Target, a VOC domain-containing protein: MTVELFAGVPVSDLPRALDWYGRLFGAEPSFLPNDVEAVWEVAEHRHVYVELKPEDAGHSMVTLFVDDLDERVAAITDRGLEPALRETYDNGVRKVTYRDPDGNEVGLGGGPVAA

Starting antibody Fv, numbered sequentially along its heavy (H:) and light (L:) chains: VH: EVQLVESGAEVKKPGSSVKVSCKASGDTFSKGIISWVRQAPGQGLEWMGGINTRLDKANYAQKFQGRVTITADESTSTAYMELSSLRSEDTAVYYCARHPQYDPDRPFGGFYLAVWGQGTTVTVSS VL: QSALTQPASVSGSLGQSVTISCTGSSSDIGDFGYLSWYQQHPGKAPNLMIYDTTRASGVSNRFSGSKSGNTASLTISGLQAEDEADYYCSSYQPHNIIVFGGGTKLTVL

Structure prediction before any mutation:
């Protein structure tokens, strides 16, 4: 049996979230299973979804570790989003954090910049 | 219980358009997903597209992209499917079908056609 | 877009069991993209029988659904004359695409 990961992000406004996460991921949702959820398959067996759930909106944190961080950040900027925070740790690992309109955080982590 | 009632049978000439309606009996239509499925005589079921009425966002099968338009009118609880540039091969029964309401006990899994309309026969002939 | 493969026909005797298969890719049959089963009698609209492995409301417990690997199965036990119909599987695929199998005609002998 394969484990499927679904990382949930509660939002207060679904159309607004679809626009924002569409800009973040550069794609329309992979699935719209119902009228309150939208799912992006960010890698095989790994999904990030939004759910219309105003009472919990803004309290999630999801981080994706990727091998093409600079390319992704540039593309996201081209789609109209800017990071809320950029960090470089002592071991050279980098993390770029995006904050959605509700305050949920989606981070992109990557290794050191190549020389 | 939700029931879907489709508009009556249509006879159309090649090159024209047809617009089929699907009215939900009940008061919860505006928060759901409606699909359109056709079946040519002696053939299987073929999904054409659907609409998420909360988002007012339609999605179409590649085969029909550019010829089909799916819309909804929340005030009348009615969905519409319009197929243009009709050909004899478009002779079929056209069904609307409603996806289930959101169920917090079954998140992500609900993309099935729970309730079907009676079907609308569209005949395309000269 | 992926295809769902069903046998064109199956047959069984009254009181016996039959199984109708539906084979697709792992993305068609997997845990996320639920597969559903529909029964259609001649001249009638399809009727939902199974979603994932759950029977729809009002469907006899003679109908059961299962899946393994890239194959889903509809099993009908205690065959009755009224079970003679066409049966379709359907899968929800990426980008909100719905696909139907080609259908299986069940003949009750």
């Amino acid at each position: 049996m394969t484990v499927e990961l679904f990382a949930g992000v509660p939002v207060s406004d679904l159309p607004r979230a679809l626009d924002w996460y569409g800009r973040l991921f550069g794609a329309e949702p992979s699935f719209l299973p119902n009228d309150v959820e939208a799912v992006w398959e960010v890698a095989e067996h790994r999904h990030v979804y939004v759910e219309l759930k105003p009472e919990d909106a803004g309290h999630s944190m999801v981080t994706l570790f990727v091998d093409d961080l600079d390319e992704r950040v540039a593309a996201i900027t081209d789609r109209g989003l800017e990071p809320a925070l950029r960090e470089t740790y002592d071991n050279g690992v980098r993390k770029v954090t995006y904050r959605d309109p509700d305050g949920n955080e989606v981070g992109l982590g990557g290794g050191p910049v190549a020389a | 219980e939700v029931q879907l009632v489709e508009s009556g049978a249509e006879v159309k000439k090649p090159g024209s358009s047809v617009k089929v309606s699907c009215k939900a009996s009940g008061d919860t239509f505006s928060k759901g997903i409606i699909s359109w499925v056709r079946q040519a005589p002696g053939q299987g079921l073929e999904w054409m597209g659907g609409i998420n009425t909360r988002l007012d966002k339609a999605n179409y099968a590649q085969k029909f992209q550019g010829r089909v338009t799916i819309t909804a009118d929340e005030s009348t609880s009615t969905a519409y499917m319009e197929l243009s540039s009709l050909r004899s091969e478009d002779t079929a029964v056209y069904y609307c079908a409603r996806h289930p309401q959101y169920d917090p006990d079954r998140p992500f899994g609900g993309f099935y056609l729970a309730v079907w309309g009676q079907g609308t026969t569209v005949t395309v002939s000269s | 877009q992926s295809a769902l493969t069903q046998p064109a026909s199956v047959s069984g005797s009254l009181g016996q069991s039959v199984t109708i298969s539906c084979t697709g890719s792992s993305s068609d049959i997997g845990d996320f993209g639920y597969l559903s089963w529909y029964q259609q009698h001649p001249g009638k609209a399809p009727n939902l029988m199974i979603y994932d492995t759950t029977r729809a409301s009002g469907v006899s417990n003679r109908f059961s659904g299962s899946k393994s690997g890239n194959t889903a199965s509809l099993t009908i036990s205690g065959l009755q004359a009224e079970d003679e119909a066409d049966y379709y599987c359907s899968s929800y695929q990426p980008h909100n695409i719905i696909v139907f199998g080609g259908g299986t005609k069940l003949t009750v002998l």

All structures and binding effects described here were predicted by a model, not measured in experiments.

## Mutant 1

L:F32V, in CDR-L1, left predicted affinity about the same, and the starting design remained the parent. The valine made no consistent contact with the target, and the parent had no reliable binding pose for comparison.

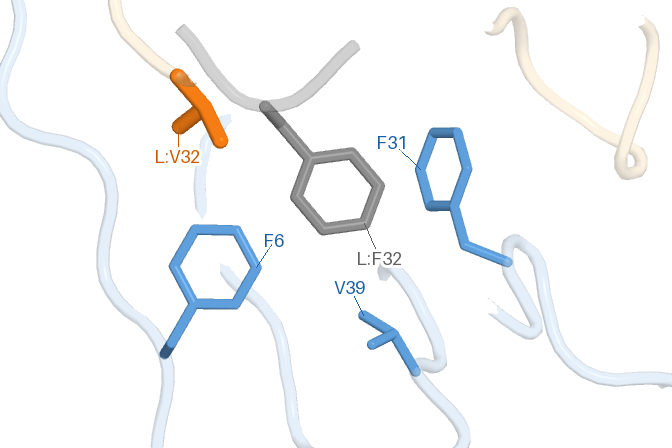
L:F32V with target Phe6, Phe31 and Val39, showing the old side chain in gray, the new one in orange and target residues in blue. In every panel, a dashed line is a polar contact in that particular model; a bond that most other predictions lack is treated as absent in the text.

## Mutant 2

H:G32Y/H:R54M, in CDR-H1 and CDR-H2, was disfavored by the calculation. The pair added an aromatic ring and removed a positive charge, but neither parent nor mutant could be placed reliably, and the two effects could not be separated.

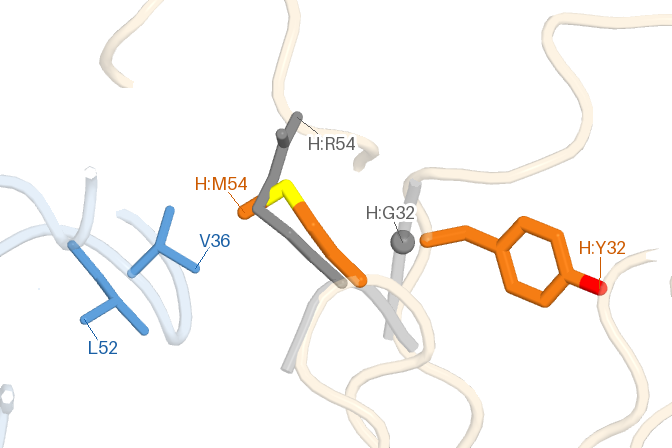
H:G32Y/H:R54M with target Val36 and Leu52, the parent overlaid on the mutant pose.

## Mutant 3

The predicted effect of H:G32K/H:F111V was negative. CDR-H1 gained a long, charged side chain and CDR-H3 lost an aromatic ring. With both poses uncertain, no contact explained the decline.

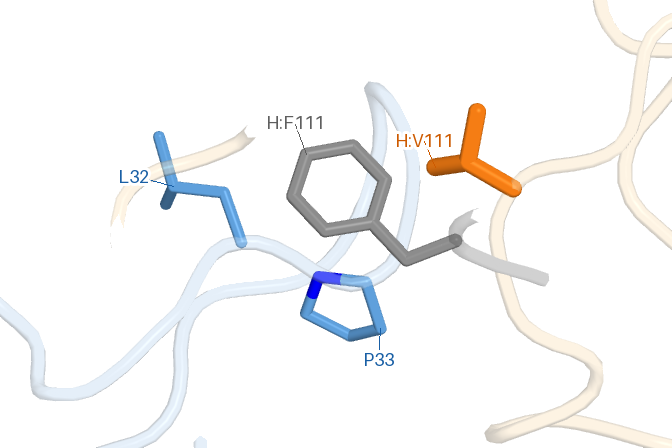
The H:F111V mutation with target Leu32 and Pro33.

## Mutant 4

H:L55W was expected to hurt binding. It put a bulky indole in place of a CDR-H2 leucine, although the pose remained too uncertain to show whether size was the problem.

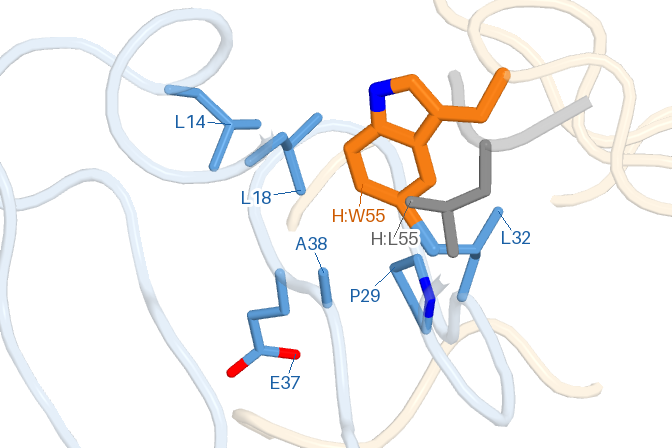
H:L55W with target Leu14, Leu18, Pro29 and Leu32, the parent overlaid on the mutant pose.

## Mutant 5

Predicted affinity was lower with L:H95V. A polar ring in CDR-L3 became a small, branched hydrophobic group, and no dependable pose emerged to explain the result.

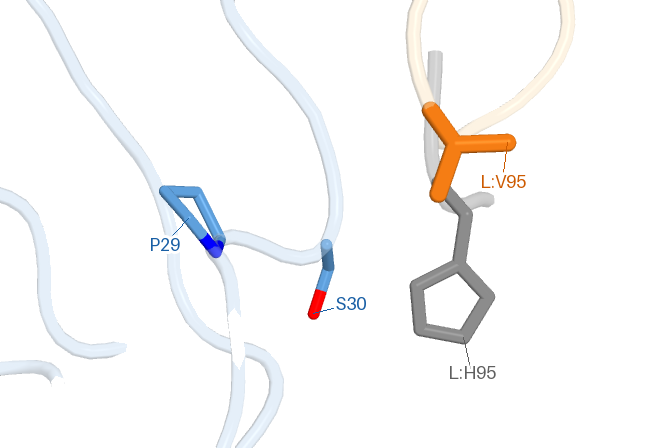
L:H95V with target Pro29 and Ser30.

## Mutant 6

The H:R54Y mutant was less likely to bind, by the model. Its pose was unresolved, but this single change suggested that arginine's charge or flexibility suited the position better than an aromatic ring.

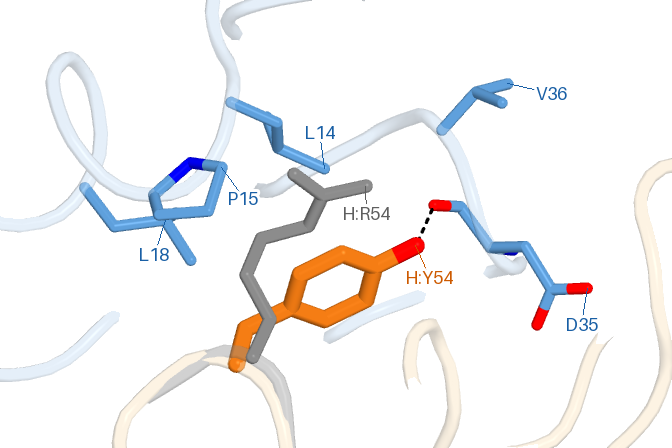
H:R54Y with target Leu14, Pro15, Asp35 and Val36, the parent overlaid on the mutant pose.

## Mutant 7

The calculation disfavored H:L55K, which also gave no reliable pose. Leucine had now outranked both tryptophan and lysine, suggesting a preference for a medium-sized hydrophobic side chain. The starting design was still the parent.

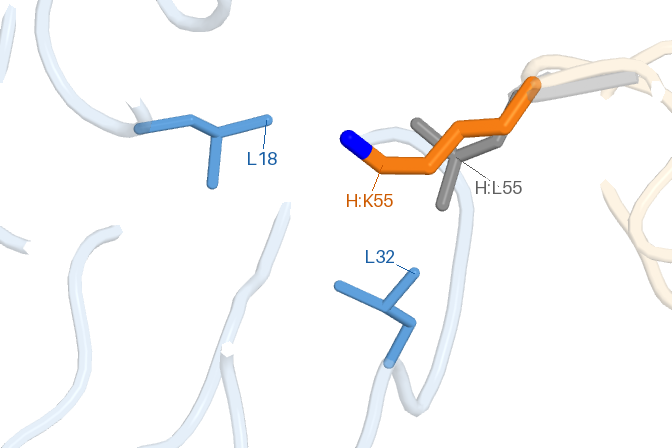
H:L55K with target Leu18 and Leu32, the parent overlaid on the mutant pose.

## Mutant 8

H:F108L, in CDR-H3, was expected to help, and this mutant became the parent. Unlike its predecessor, it had a well-defined pose, in which H:Leu108 rested against target Phe6 and Tyr49 and made a backbone hydrogen bond to target Glu37. Leucine may have fitted this aromatic patch more easily than the larger, flat phenylalanine while remaining hydrophobic.

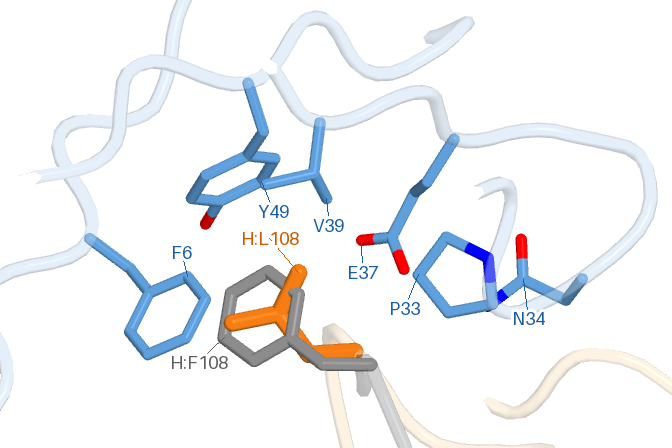
H:F108L with target Phe6, Glu37, Val39 and Tyr49.

## Mutant 9

H:G32R had a negative predicted effect and was not kept. In the parent, H:Gly32 made a backbone hydrogen bond to target Asp35, whereas the mutant could no longer be placed reliably. Although arginine might have paired with that aspartate, the close backbone approach allowed by glycine seemed to matter more. This agreed with the earlier double mutants carrying tyrosine or lysine here.

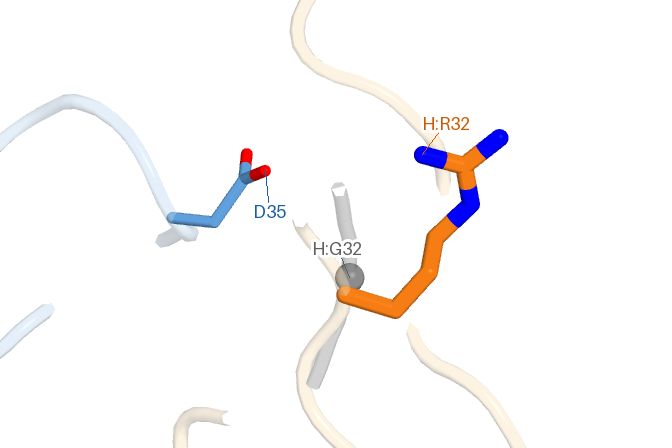
H:G32R with target Asp35.

## Mutant 10

With L:Y92L, in CDR-L3, predicted affinity was much higher, and the mutation was carried forward. The tyrosine had lain against target Leu32 and hydrogen-bonded to its backbone; the leucine instead contacted target Phe31. Elsewhere, L:Tyr34 gained contact with target Pro33, and H:Phe111 lost contact with target Phe31. A better hydrophobic fit between the light chain and this target loop probably outweighed the lost hydrogen bond.

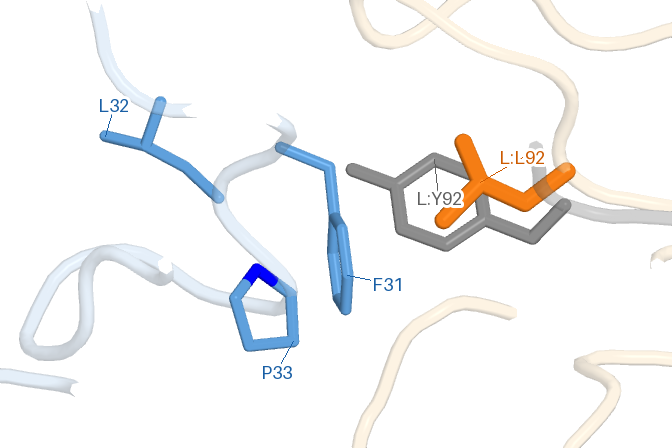
L:Y92L with target Phe31, Leu32 and Pro33.

## Mutant 11

H:L108R/L:D31N was strongly disfavored by the calculation and was dropped. H:Arg108 only grazed target Val36 and Glu37, giving up leucine's backbone hydrogen bond and its packing against target Phe6 and Tyr49. In CDR-L1, L:Asn31 reached target His45, where the aspartate had lacked a regular partner.

Other contacts shifted as well. H:Asn52 and H:Arg54 lost their packing against target Asp35, and H:Arg54 also left target Val36. H:Ile33 and H:Pro100 met target Asp35 and Asn34, respectively, and H:Lys57 formed a salt bridge with target Glu28. Loss of the hydrophobic leucine was the likeliest cause, although this mutant did not isolate it.

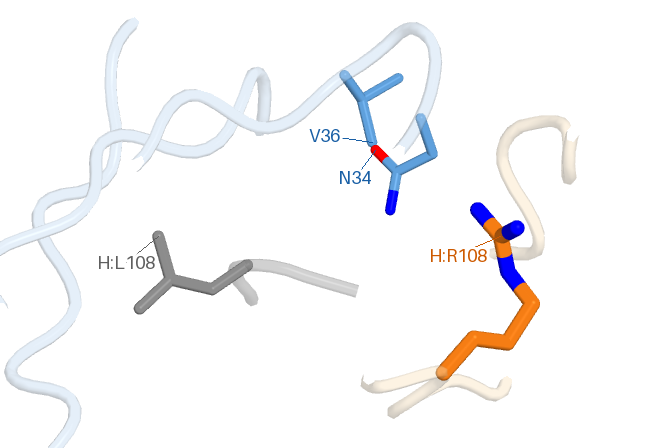
The H:L108R mutation with target Asn34 and Val36, the parent overlaid on the mutant pose.

## Mutant 12

H:G32P/H:I33L made binding less likely, by the model, and the parent was retained. Proline lost glycine's marginal contact with target Asp35, while H:Leu33 kept isoleucine's contact with target Asn34 and also reached Asp35. H:Asn52 and H:Arg54 lost their packing against target Asp35 and Val36, respectively. Reshaping CDR-H1 may have disturbed neighboring CDR-H2, through either mutation or both.

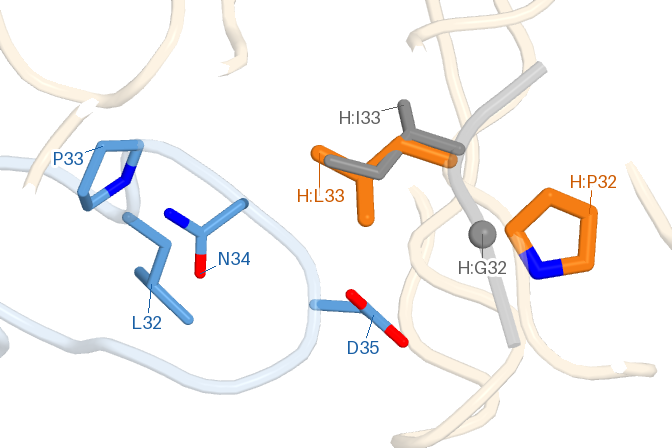
H:G32P/H:I33L with target Leu32, Pro33, Asn34 and Asp35.

## Mutant 13

The predicted effect of H:T53I/L:F32L was positive, and both mutations entered the parent. Neither threonine nor isoleucine at H:53, in CDR-H2, touched the target consistently. L:Leu32 gave up phenylalanine's contact with target Glu4 without finding another.

Nearby, however, H:Lys57 gained a salt bridge with target Glu28 and L:Ile29 settled against target Phe31, while H:Arg54 lost contact with target Val36. The benefit was therefore probably indirect, through loop positioning, and could not be assigned to either mutation alone.

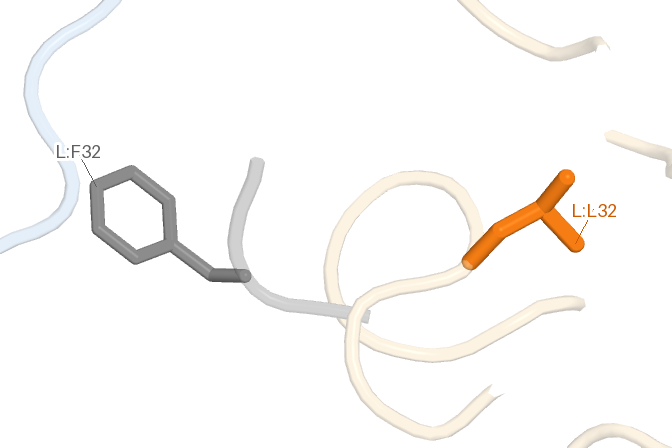
The L:F32L mutation, the parent overlaid on the mutant pose, with no target residue close enough to draw.

## Mutant 14

H:L108D was expected to hurt binding severely and was not kept. Leucine had contacted target Phe6, Tyr49 and Glu37, but aspartate left no reliable pose. A carboxylate probably suited neither the aromatic patch nor the nearby glutamate. Together with the arginine-containing double mutant, this suggested that the site tolerated neither charge.

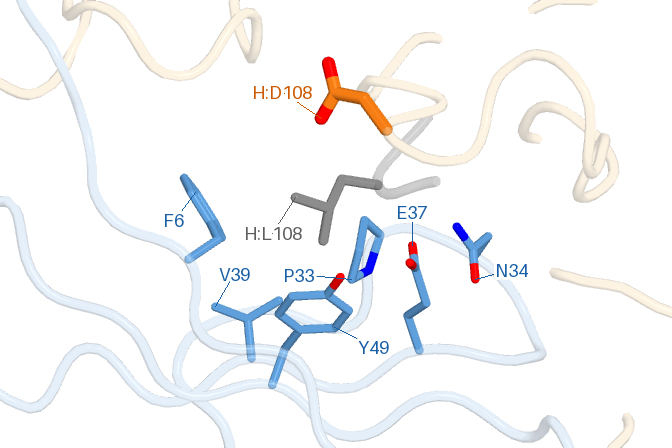
H:L108D with target Phe6, Glu37, Val39 and Tyr49.

## Final design and target preferences

The best design was mutant 13, which carried H:T53I/H:F108L/L:F32L/L:Y92L. It had a confidently modelled interface and much higher predicted affinity than the start.

Its sequence was: VH: EVQLVESGAEVKKPGSSVKVSCKASGDTFSKGIISWVRQAPGQGLEWMGGINIRLDKANYAQKFQGRVTITADESTSTAYMELSSLRSEDTAVYYCARHPQYDPDRPLGGFYLAVWGQGTTVTVSS VL: QSALTQPASVSGSLGQSVTISCTGSSSDIGDLGYLSWYQQHPGKAPNLMIYDTTRASGVSNRFSGSKSGNTASLTISGLQAEDEADYYCSSLQPHNIIVFGGGTKLTVL

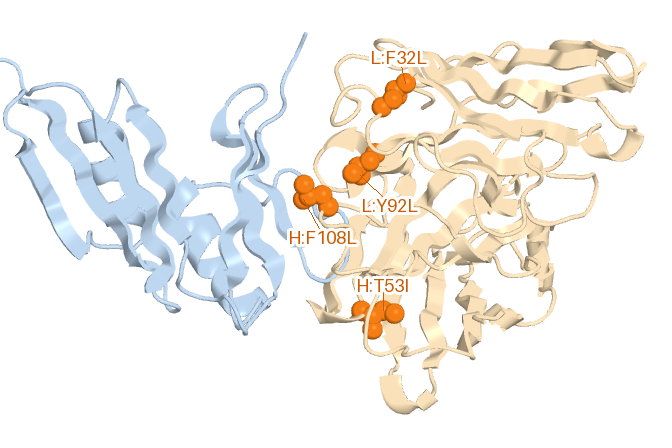
The final complex, with the target in pale blue, the binder in pale orange and side chains that differ from the start as orange spheres.

The predictions favored medium-sized hydrophobic side chains at three sites: H:Leu108 against target Phe6 and Tyr49, L:Leu92 against target Phe31, and H:Leu55 against the helical target residues Leu14, Pro15 and Leu18. L:Ile29, L:Tyr34 and H:Phe111 extended the nonpolar cover over target Phe31 and Pro33.

They also favored polar partners along the target stretch from Glu28 to Glu37. H:Arg54 and H:Lys57 formed salt bridges with target Asp35 and Glu28, respectively, and H:Tyr102 hydrogen-bonded to target Glu37 and Glu51. Hydrogen bonds involving backbone atoms joined H:Gly32, H:Gly109, L:His95 and L:Asn96 to target Asp35, Asn34, Ser30 and Leu32, in that order. Several of these binder positions were never varied, so their roles rested on the modelled structure alone.

The calculation disfavored charge at H:108, aromatic residues in place of the three interface leucines, lysine at H:55, and the tested replacements of H:Gly32, H:Arg54 and L:His95. Overall, it favored leucines on the target's hydrophobic patches, with glycine and a positive charge beside target Asp35.